# Nanobody substitutions against a MoaD/ThiS family protein

The target is a MoaD/ThiS family protein from Lentisphaera.

Target sequence: MAHKVKLWGQLKHIAGEEYVEVSGAKTVKELVFHLAEQKTEISEMLLVDGQPNPSILVFVNDNQHLWENPTELQESDAITLMSPIAGG

Starting nanobody, numbered sequentially along the chain: QVQLVESGGGVVQPGRSLRLSCAASGSVDSIFLSGWYRQAPGKQRELVASILSSSGRTNYADSVKGRFTISRDNSKNTMYLQMNSLKPEDTAVYYCYAHLFYEPSPGVEELLMYWGQGTQVTVSS

Predicted complex (target, then binder):
Amino acid sequence: MAHKVKLWGQLKHIAGEEYVEVSGAKTVKELVFHLAEQKTEISEMLLVDGQPNPSILVFVNDNQHLWENPTELQESDAITLMSPIAGG
Amino acid sequence: QVQLVESGGGVVQPGRSLRLSCAASGSVDSIFLSGWYRQAPGKQRELVASILSSSGRTNYADSVKGRFTISRDNSKNTMYLQMNSLKPEDTAVYYCYAHLFYEPSPGVEELLMYWGQGTQVTVSS
């Protein structure tokens, strides 16, 4: 099962790509780990202490993923990741 | 810039309700996503509920689903969290937050995050 993950903002800028294909992920958590392995230049944004960075926004289709909820991915799911920065 | 001010926290018995408010001011038209986090003593801050500005779509943590309702009153630039059937486990500081799209120059897009100061909710008998 492969997903075309959309990167937004700083994630896109640093990775140099808008879309990254991630294979073999059955959950959002696995998808984040696989992406961090594939795109090492954004790994420190995606992971904190070896776990998904809770500050990263993840959308599965039009729904924000909440890290407290288990989320299994379907083949047709559209995934978007965003990394916010602090406002003033 | 956006300023967020929470209100409505307090001490209540289990099974009771509270309604939190988050008043937003400043560049409120740029808010694309807002909601509530909470942080209990000794725990990480966790997302409780969110609402998208464009569609009104809401998402809830499983631990509050069916008990908490997030809503917005756009005429007052105020977001609410209705908390029903409160449990001791809901005891935490509740923070409202907002994410804004920001384009400091053409073709440069940023996602900004703003926080309120927090309001204490304590559920105990």

Nothing here is measured: all structures and effects on binding are computed predictions.

## Candidate 1: L111R

Q: The binder's L111, in CDR3, rests against target W8, M82 and P84, and its backbone hydrogen-bonds to that of I85. How would L111R change the interaction?

A: It is predicted to weaken it greatly. The model cannot place the binder reliably, probably because arginine brings a charge into a hydrophobic patch with nothing to balance it.

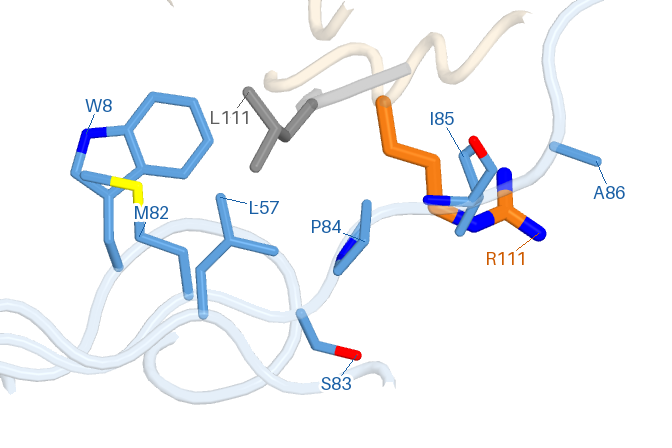
L111R laid onto the earlier design's pose near target W8, M82 and P84, with the old side chain gray, the new one orange and target residues blue. The close-ups each come from a single predicted structure, whose polar contacts are dashed; the description keeps to bonds found in a majority of the models.

## Candidate 2: L52F and E109M

Q: The binder's L52, in CDR2, grazes target F59 and D62, while E109, in CDR3, lies against W8. Are L52F and E109M together favourable for binding?

A: No, the prediction is unfavourable. F52 meets target F59 and M109 stays against W8, but binder F32 loses touch with F59. The added ring may displace it, though neither substitution can be blamed alone.

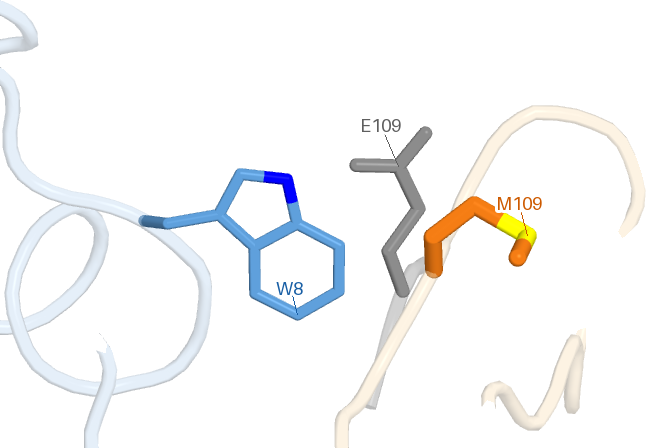
E109M beside target W8.

## Candidate 3: N59H and L111W

Q: The binder's N59, in CDR2, touches target N63 and Q64, and L111 sits against W8, M82 and P84. True or false: N59H with L111W would outperform the best design so far.

A: False, it is predicted to underperform badly, with no dependable binding arrangement. Tryptophan is hydrophobic but may be too bulky for leucine's space; histidine could also contribute.

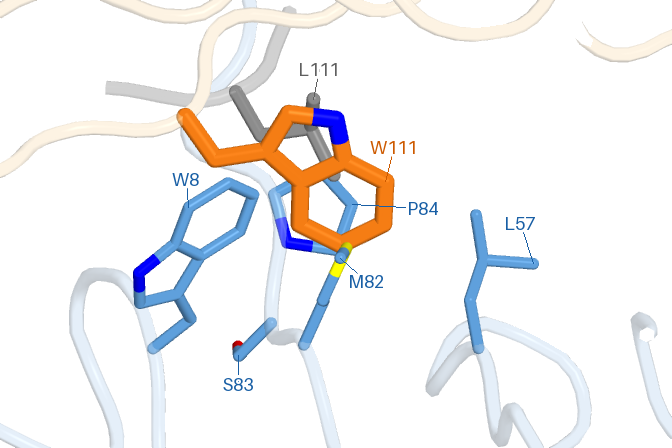
L111W among target W8, L57, M82 and P84.

## Candidate 4: L112V

Q: The binder's L112, in CDR3, touches I85 and G87 in the target's C-terminal tail. How would L112V change the interaction?

A: It likely wouldn't change the predicted binding. Valine keeps the I85 contact but not G87, and binder Y114 loses its hydrogen bond to the G88 backbone. These losses appear tolerable here, but with no gain, leucine stays.

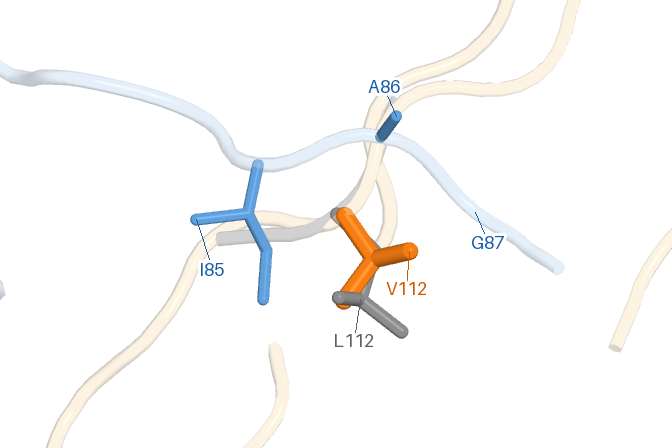
L112V beside target I85, A86 and G87.

## Candidate 5: F32L and R57Q

Q: The binder's F32, in CDR1, lies against target F59 and M82. Its R57, in CDR2, touches target N63 and forms a salt bridge with target D62. Is F32L with R57Q a favourable change?

A: Yes, it is predicted to be favourable, and both substitutions carry forward. L32 keeps the contacts with F59 and M82. Q57 gives up the salt bridge, stays against N63 and hydrogen-bonds to the backbone of target Q64. Binder N59 now bonds to that backbone too, and binder L33 reaches Q64.

In the framework, binder Y60 and D62 lose their backbone hydrogen bonds to target N69, while binder E46 no longer sits near the like-charged target E68. The binder may be settling into a better fit around Q64, but the credit cannot be divided between the substitutions.

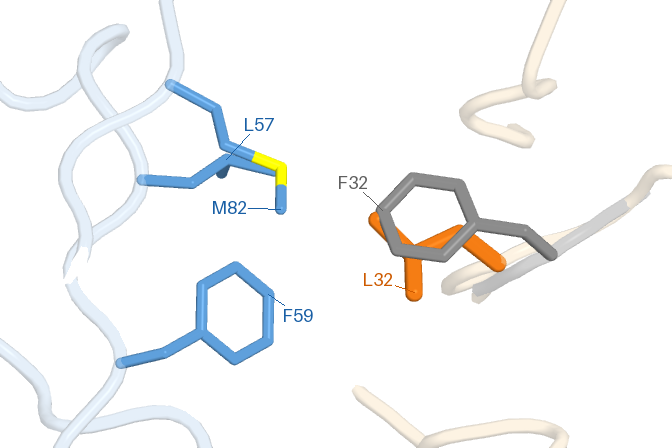
F32L beside target L57, F59 and M82.

## Candidate 6: L52F

Q: The binder's L52 now rests against target F59. True or false: L52F alone would outperform the best design so far.

A: False, it is expected to fall far behind, and the model finds no convincing placement. Aromatic rings can stack well, but this position may lack room for one.

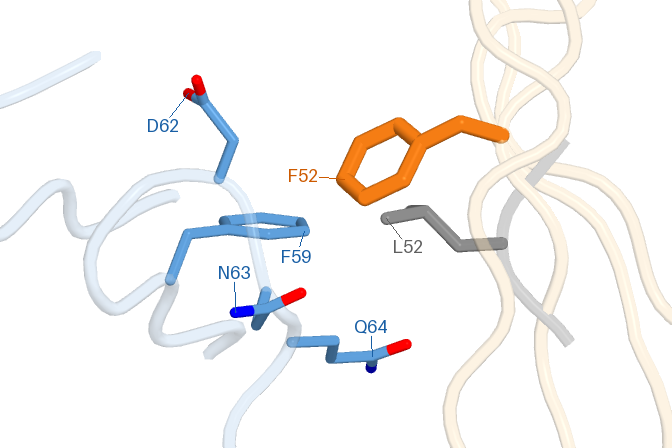
L52F near target F59, D62, N63 and Q64.

## Candidate 7: L111A

Q: The binder's L111 now contacts target L57 as well as W8, M82 and P84. How would L111A change the interaction?

A: It would weaken it sharply, according to the prediction. Alanine retains W8, P84 and the backbone bond to I85, but cannot reach L57 or M82. Binder L32 also loses target F59, and binder E110 loses I85. A new backbone hydrogen bond from binder G107 to target K12 does not compensate. Alanine probably leaves the hydrophobic patch underfilled.

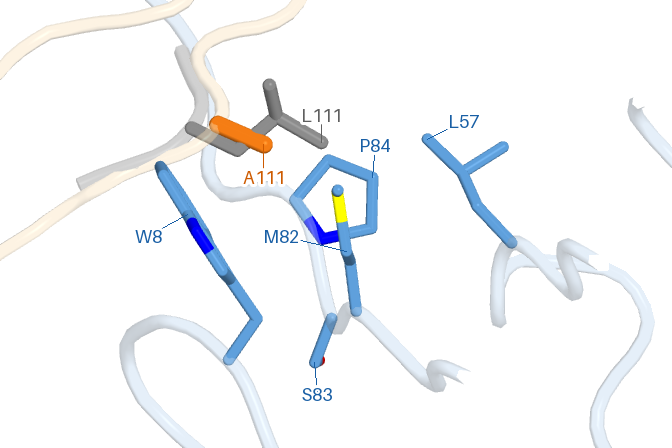
L111A among target W8, L57, M82 and P84.

## Candidate 8: S50E and F101W

Q: The binder's S50, in CDR2, hydrogen-bonds to target Q64, and F101, in CDR3, leans on W8. Would S50E with F101W be favourable?

A: No, the pair is predicted to be highly unfavourable, leaving the binder's position uncertain. Both side chains grow and one gains a charge, so crowding at either site is plausible.

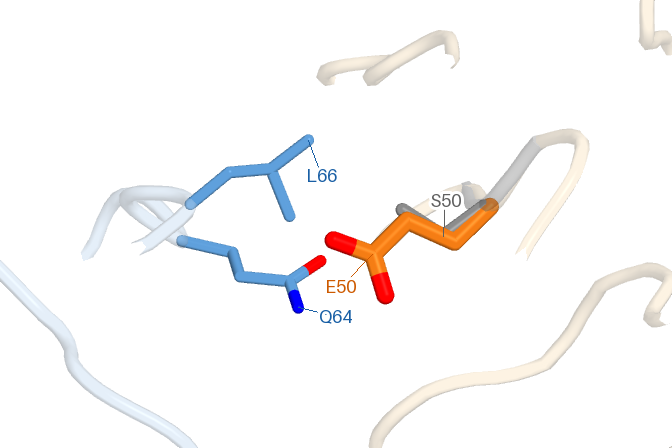
S50E laid onto the earlier design's pose, near target Q64 and L66.

## Candidate 9: Y114L

Q: The binder's Y114, in CDR3, touches target G87 and G88 and hydrogen-bonds to the G88 backbone. True or false: Y114L would outperform the best design so far.

A: False, the two are predicted to roughly tie, so tyrosine stays. Leucine touches only G87. Elsewhere, binder E109 loses a salt bridge with target K12, and binder L111 loses target L57. The tie suggests that gripping the very end of the tail adds little.

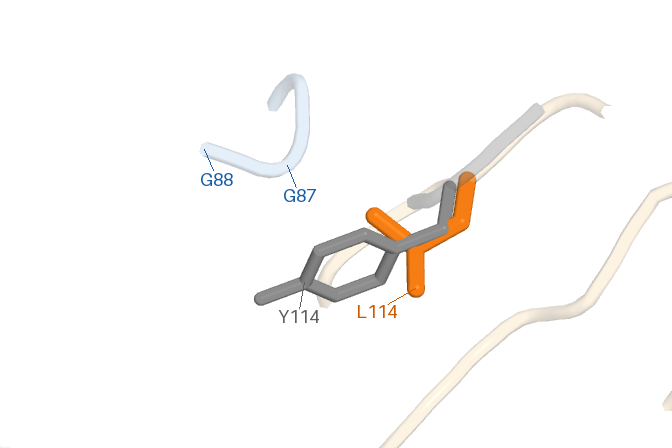
Y114L beside target G87 and G88.

## Candidate 10: Q57S and E110W

Q: The binder's Q57 touches target N63 and bonds to the Q64 backbone. Its E110, in CDR3, hydrogen-bonds to Q10 and touches I85. How would Q57S with E110W change the interaction?

A: The pair is expected to weaken it. S57 hydrogen-bonds to N63 but loses the Q64 bond, while W110 lies against Q10 and I85 without a hydrogen bond. Serine may be too short or tryptophan too large; this candidate cannot say which.

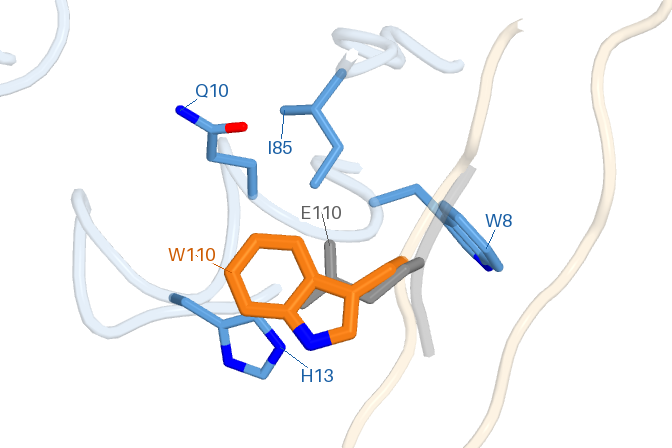
E110W near target W8, Q10, H13 and I85.

## Candidate 11: S50R

Q: The binder's S50 hydrogen-bonds to target Q64. Is S50R a favourable change?

A: No, it is predicted to be very unfavourable, and no trustworthy complex emerges. Glutamate here also fares badly, albeit alongside F101W. Since the two carry opposite charges, the likelier lesson is that this spot suits a small, neutral side chain.

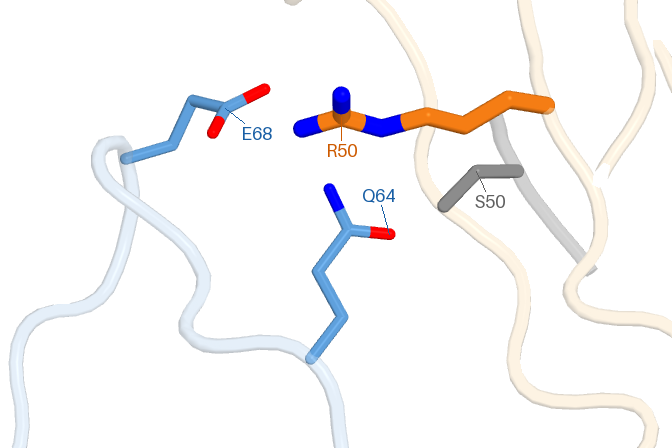
S50R near target Q64 and E68.

## Candidate 12: L52S

Q: The binder's L52 sits against the ring of target F59. True or false: L52S would outperform the best design so far.

A: False, its predicted binding is far poorer, with no reliable placement. Serine presumably offers too little hydrophobic surface. Together with L52F, this suggests a need for a nonpolar side chain close to leucine's size.

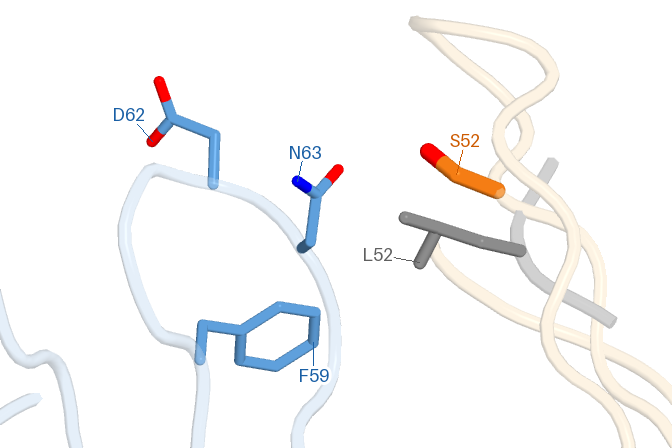
L52S near target F59, D62 and N63.

## Candidate 13: M113L

Q: The binder's M113, in CDR3, makes backbone-to-backbone hydrogen bonds with target I85 and G87. How would M113L change the interaction?

A: It is predicted to strengthen it, and L113 carries forward. Leucine makes the same backbone bonds, so the contacts do not explain the gain. One possibility is that its less flexible side chain steadies this stretch of CDR3 along the target's tail.

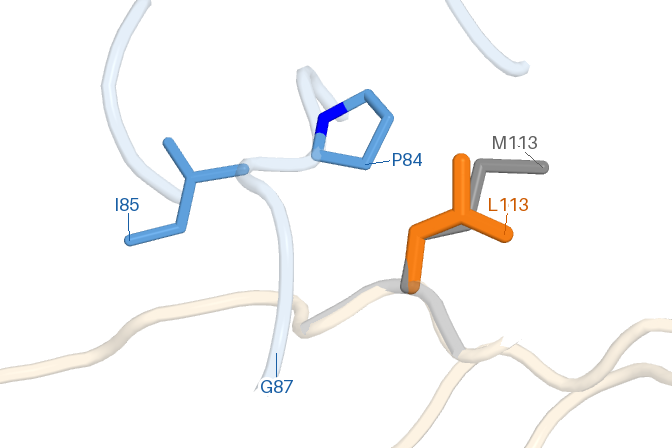
M113L near target P84, I85 and G87.

## Candidate 14: L111R and Y114T

Q: The binder's L111 nestles among target W8, L57, M82 and P84, while Y114 touches G87 and bonds to the G88 backbone. Are L111R and Y114T favourable together?

A: No, the prediction is strongly unfavourable, and the binder cannot be placed with confidence. L111R alone does the same in the starting design, making the charge in the hydrophobic patch the likely cause. Threonine's own effect is unknown.

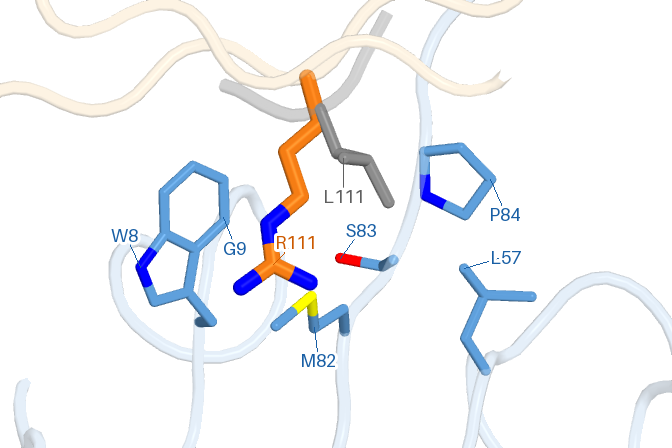
L111R laid onto the earlier design's pose, among target W8, L57, M82 and P84.

## Candidate 15: L112Y

Q: The binder's L112 now touches only target I85. True or false: L112Y would outperform the best design so far.

A: False, it is predicted to underperform by a wide margin. Tyrosine reaches both I85 and G87, but its neighbours suffer: binder E110 loses Q10 and I85, and binder L111 loses W8. The large ring seems to shift CDR3 away from more valuable contacts.

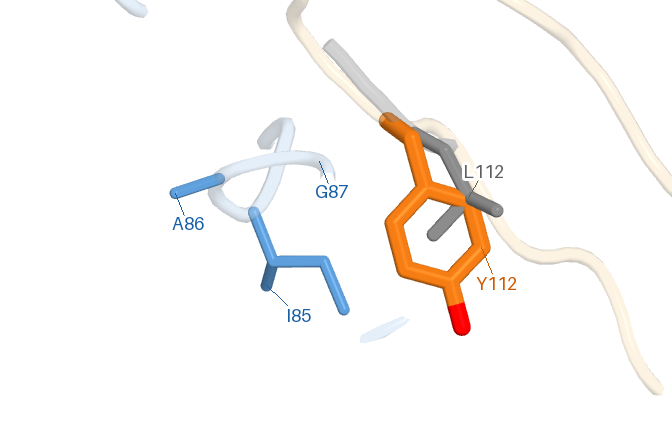
L112Y beside target I85, A86 and G87.

## Candidate 16: E110L

Q: The binder's E110 hydrogen-bonds to target Q10 and lies against I85. How would E110L change the interaction?

A: It would strengthen the modelled binding, and L110 carries forward. The Q10 bond disappears while the I85 contact remains. A nonpolar partner for isoleucine may be worth more than a hydrogen bond that water could also supply. The poorer result with W110 could reflect its bulk or the accompanying Q57S.

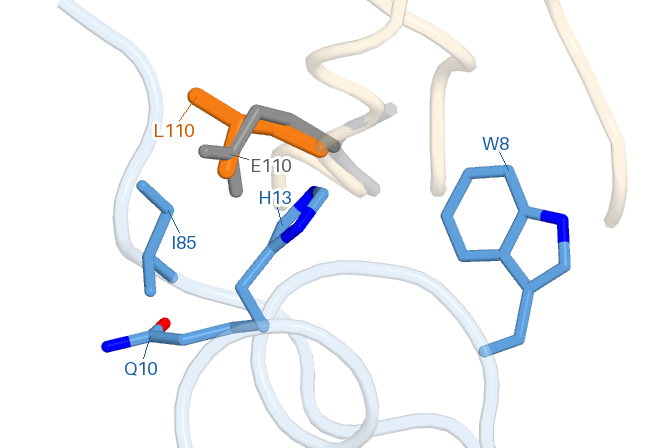
E110L near target W8, Q10, H13 and I85.

## Candidate 17: L112V

Q: The binder's L112, now flanked by leucines, rests against target I85. Is L112V favourable in this setting?

A: No, it is predicted to be unfavourable, so leucine stays. Valine still touches I85, and the contacts offer no explanation. The same substitution is neutral in the starting design, which suggests that its effect depends on the surrounding residues.

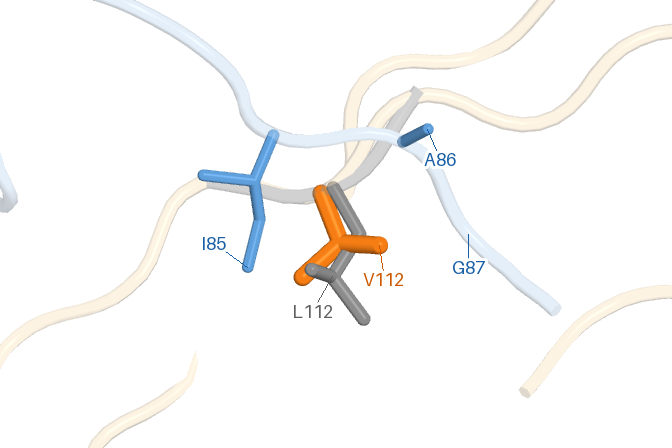
L112V beside target I85, A86 and G87.

## The resulting design

The best design overall is candidate 16, carrying F32L, R57Q, E110L and M113L. Its interface is modelled with confidence, and its predicted binding is far better than that of the starting nanobody.

Final sequence: QVQLVESGGGVVQPGRSLRLSCAASGSVDSILLSGWYRQAPGKQRELVASILSSSGQTNYADSVKGRFTISRDNSKNTMYLQMNSLKPEDTAVYYCYAHLFYEPSPGVELLLLYWGQGTQVTVSS

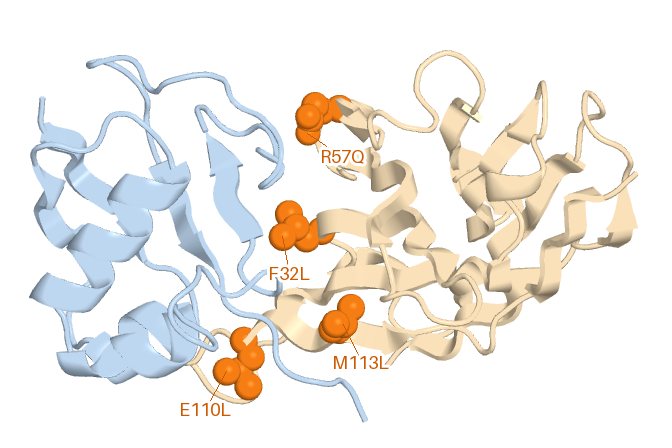
The whole final complex, with the target pale blue, the binder pale orange and side chains that differ from the start as orange spheres.

## What this target wants from a binder

The predictions favour a run of leucines at binder positions 110 to 113. L111 fills the hydrophobic patch of target W8, L57, M82 and P84, L110 and L112 lie against I85, and the backbones of 111 and 113 pair with the target's tail. Binder H99, F101 and E109 surround this region, with E109 forming a salt bridge to target K12. Position 114 tolerates either tyrosine or leucine.

Around target F59, the predictions favour medium-sized nonpolar side chains: leucine at binder 52 and, tested only together with R57Q, at 32. Around target Q64, the preferred design uses neutral hydrogen-bonding residues, with a small serine at binder 50, glutamine at 57 and asparagine at 59.

The predictions argue against arginine or alanine at 111, long charged side chains at 50, serine at 52, and aromatic rings at 52 or 112, and probably at 111 too. Overall, they favour a well-sized side chain over one that merely reaches more of the target.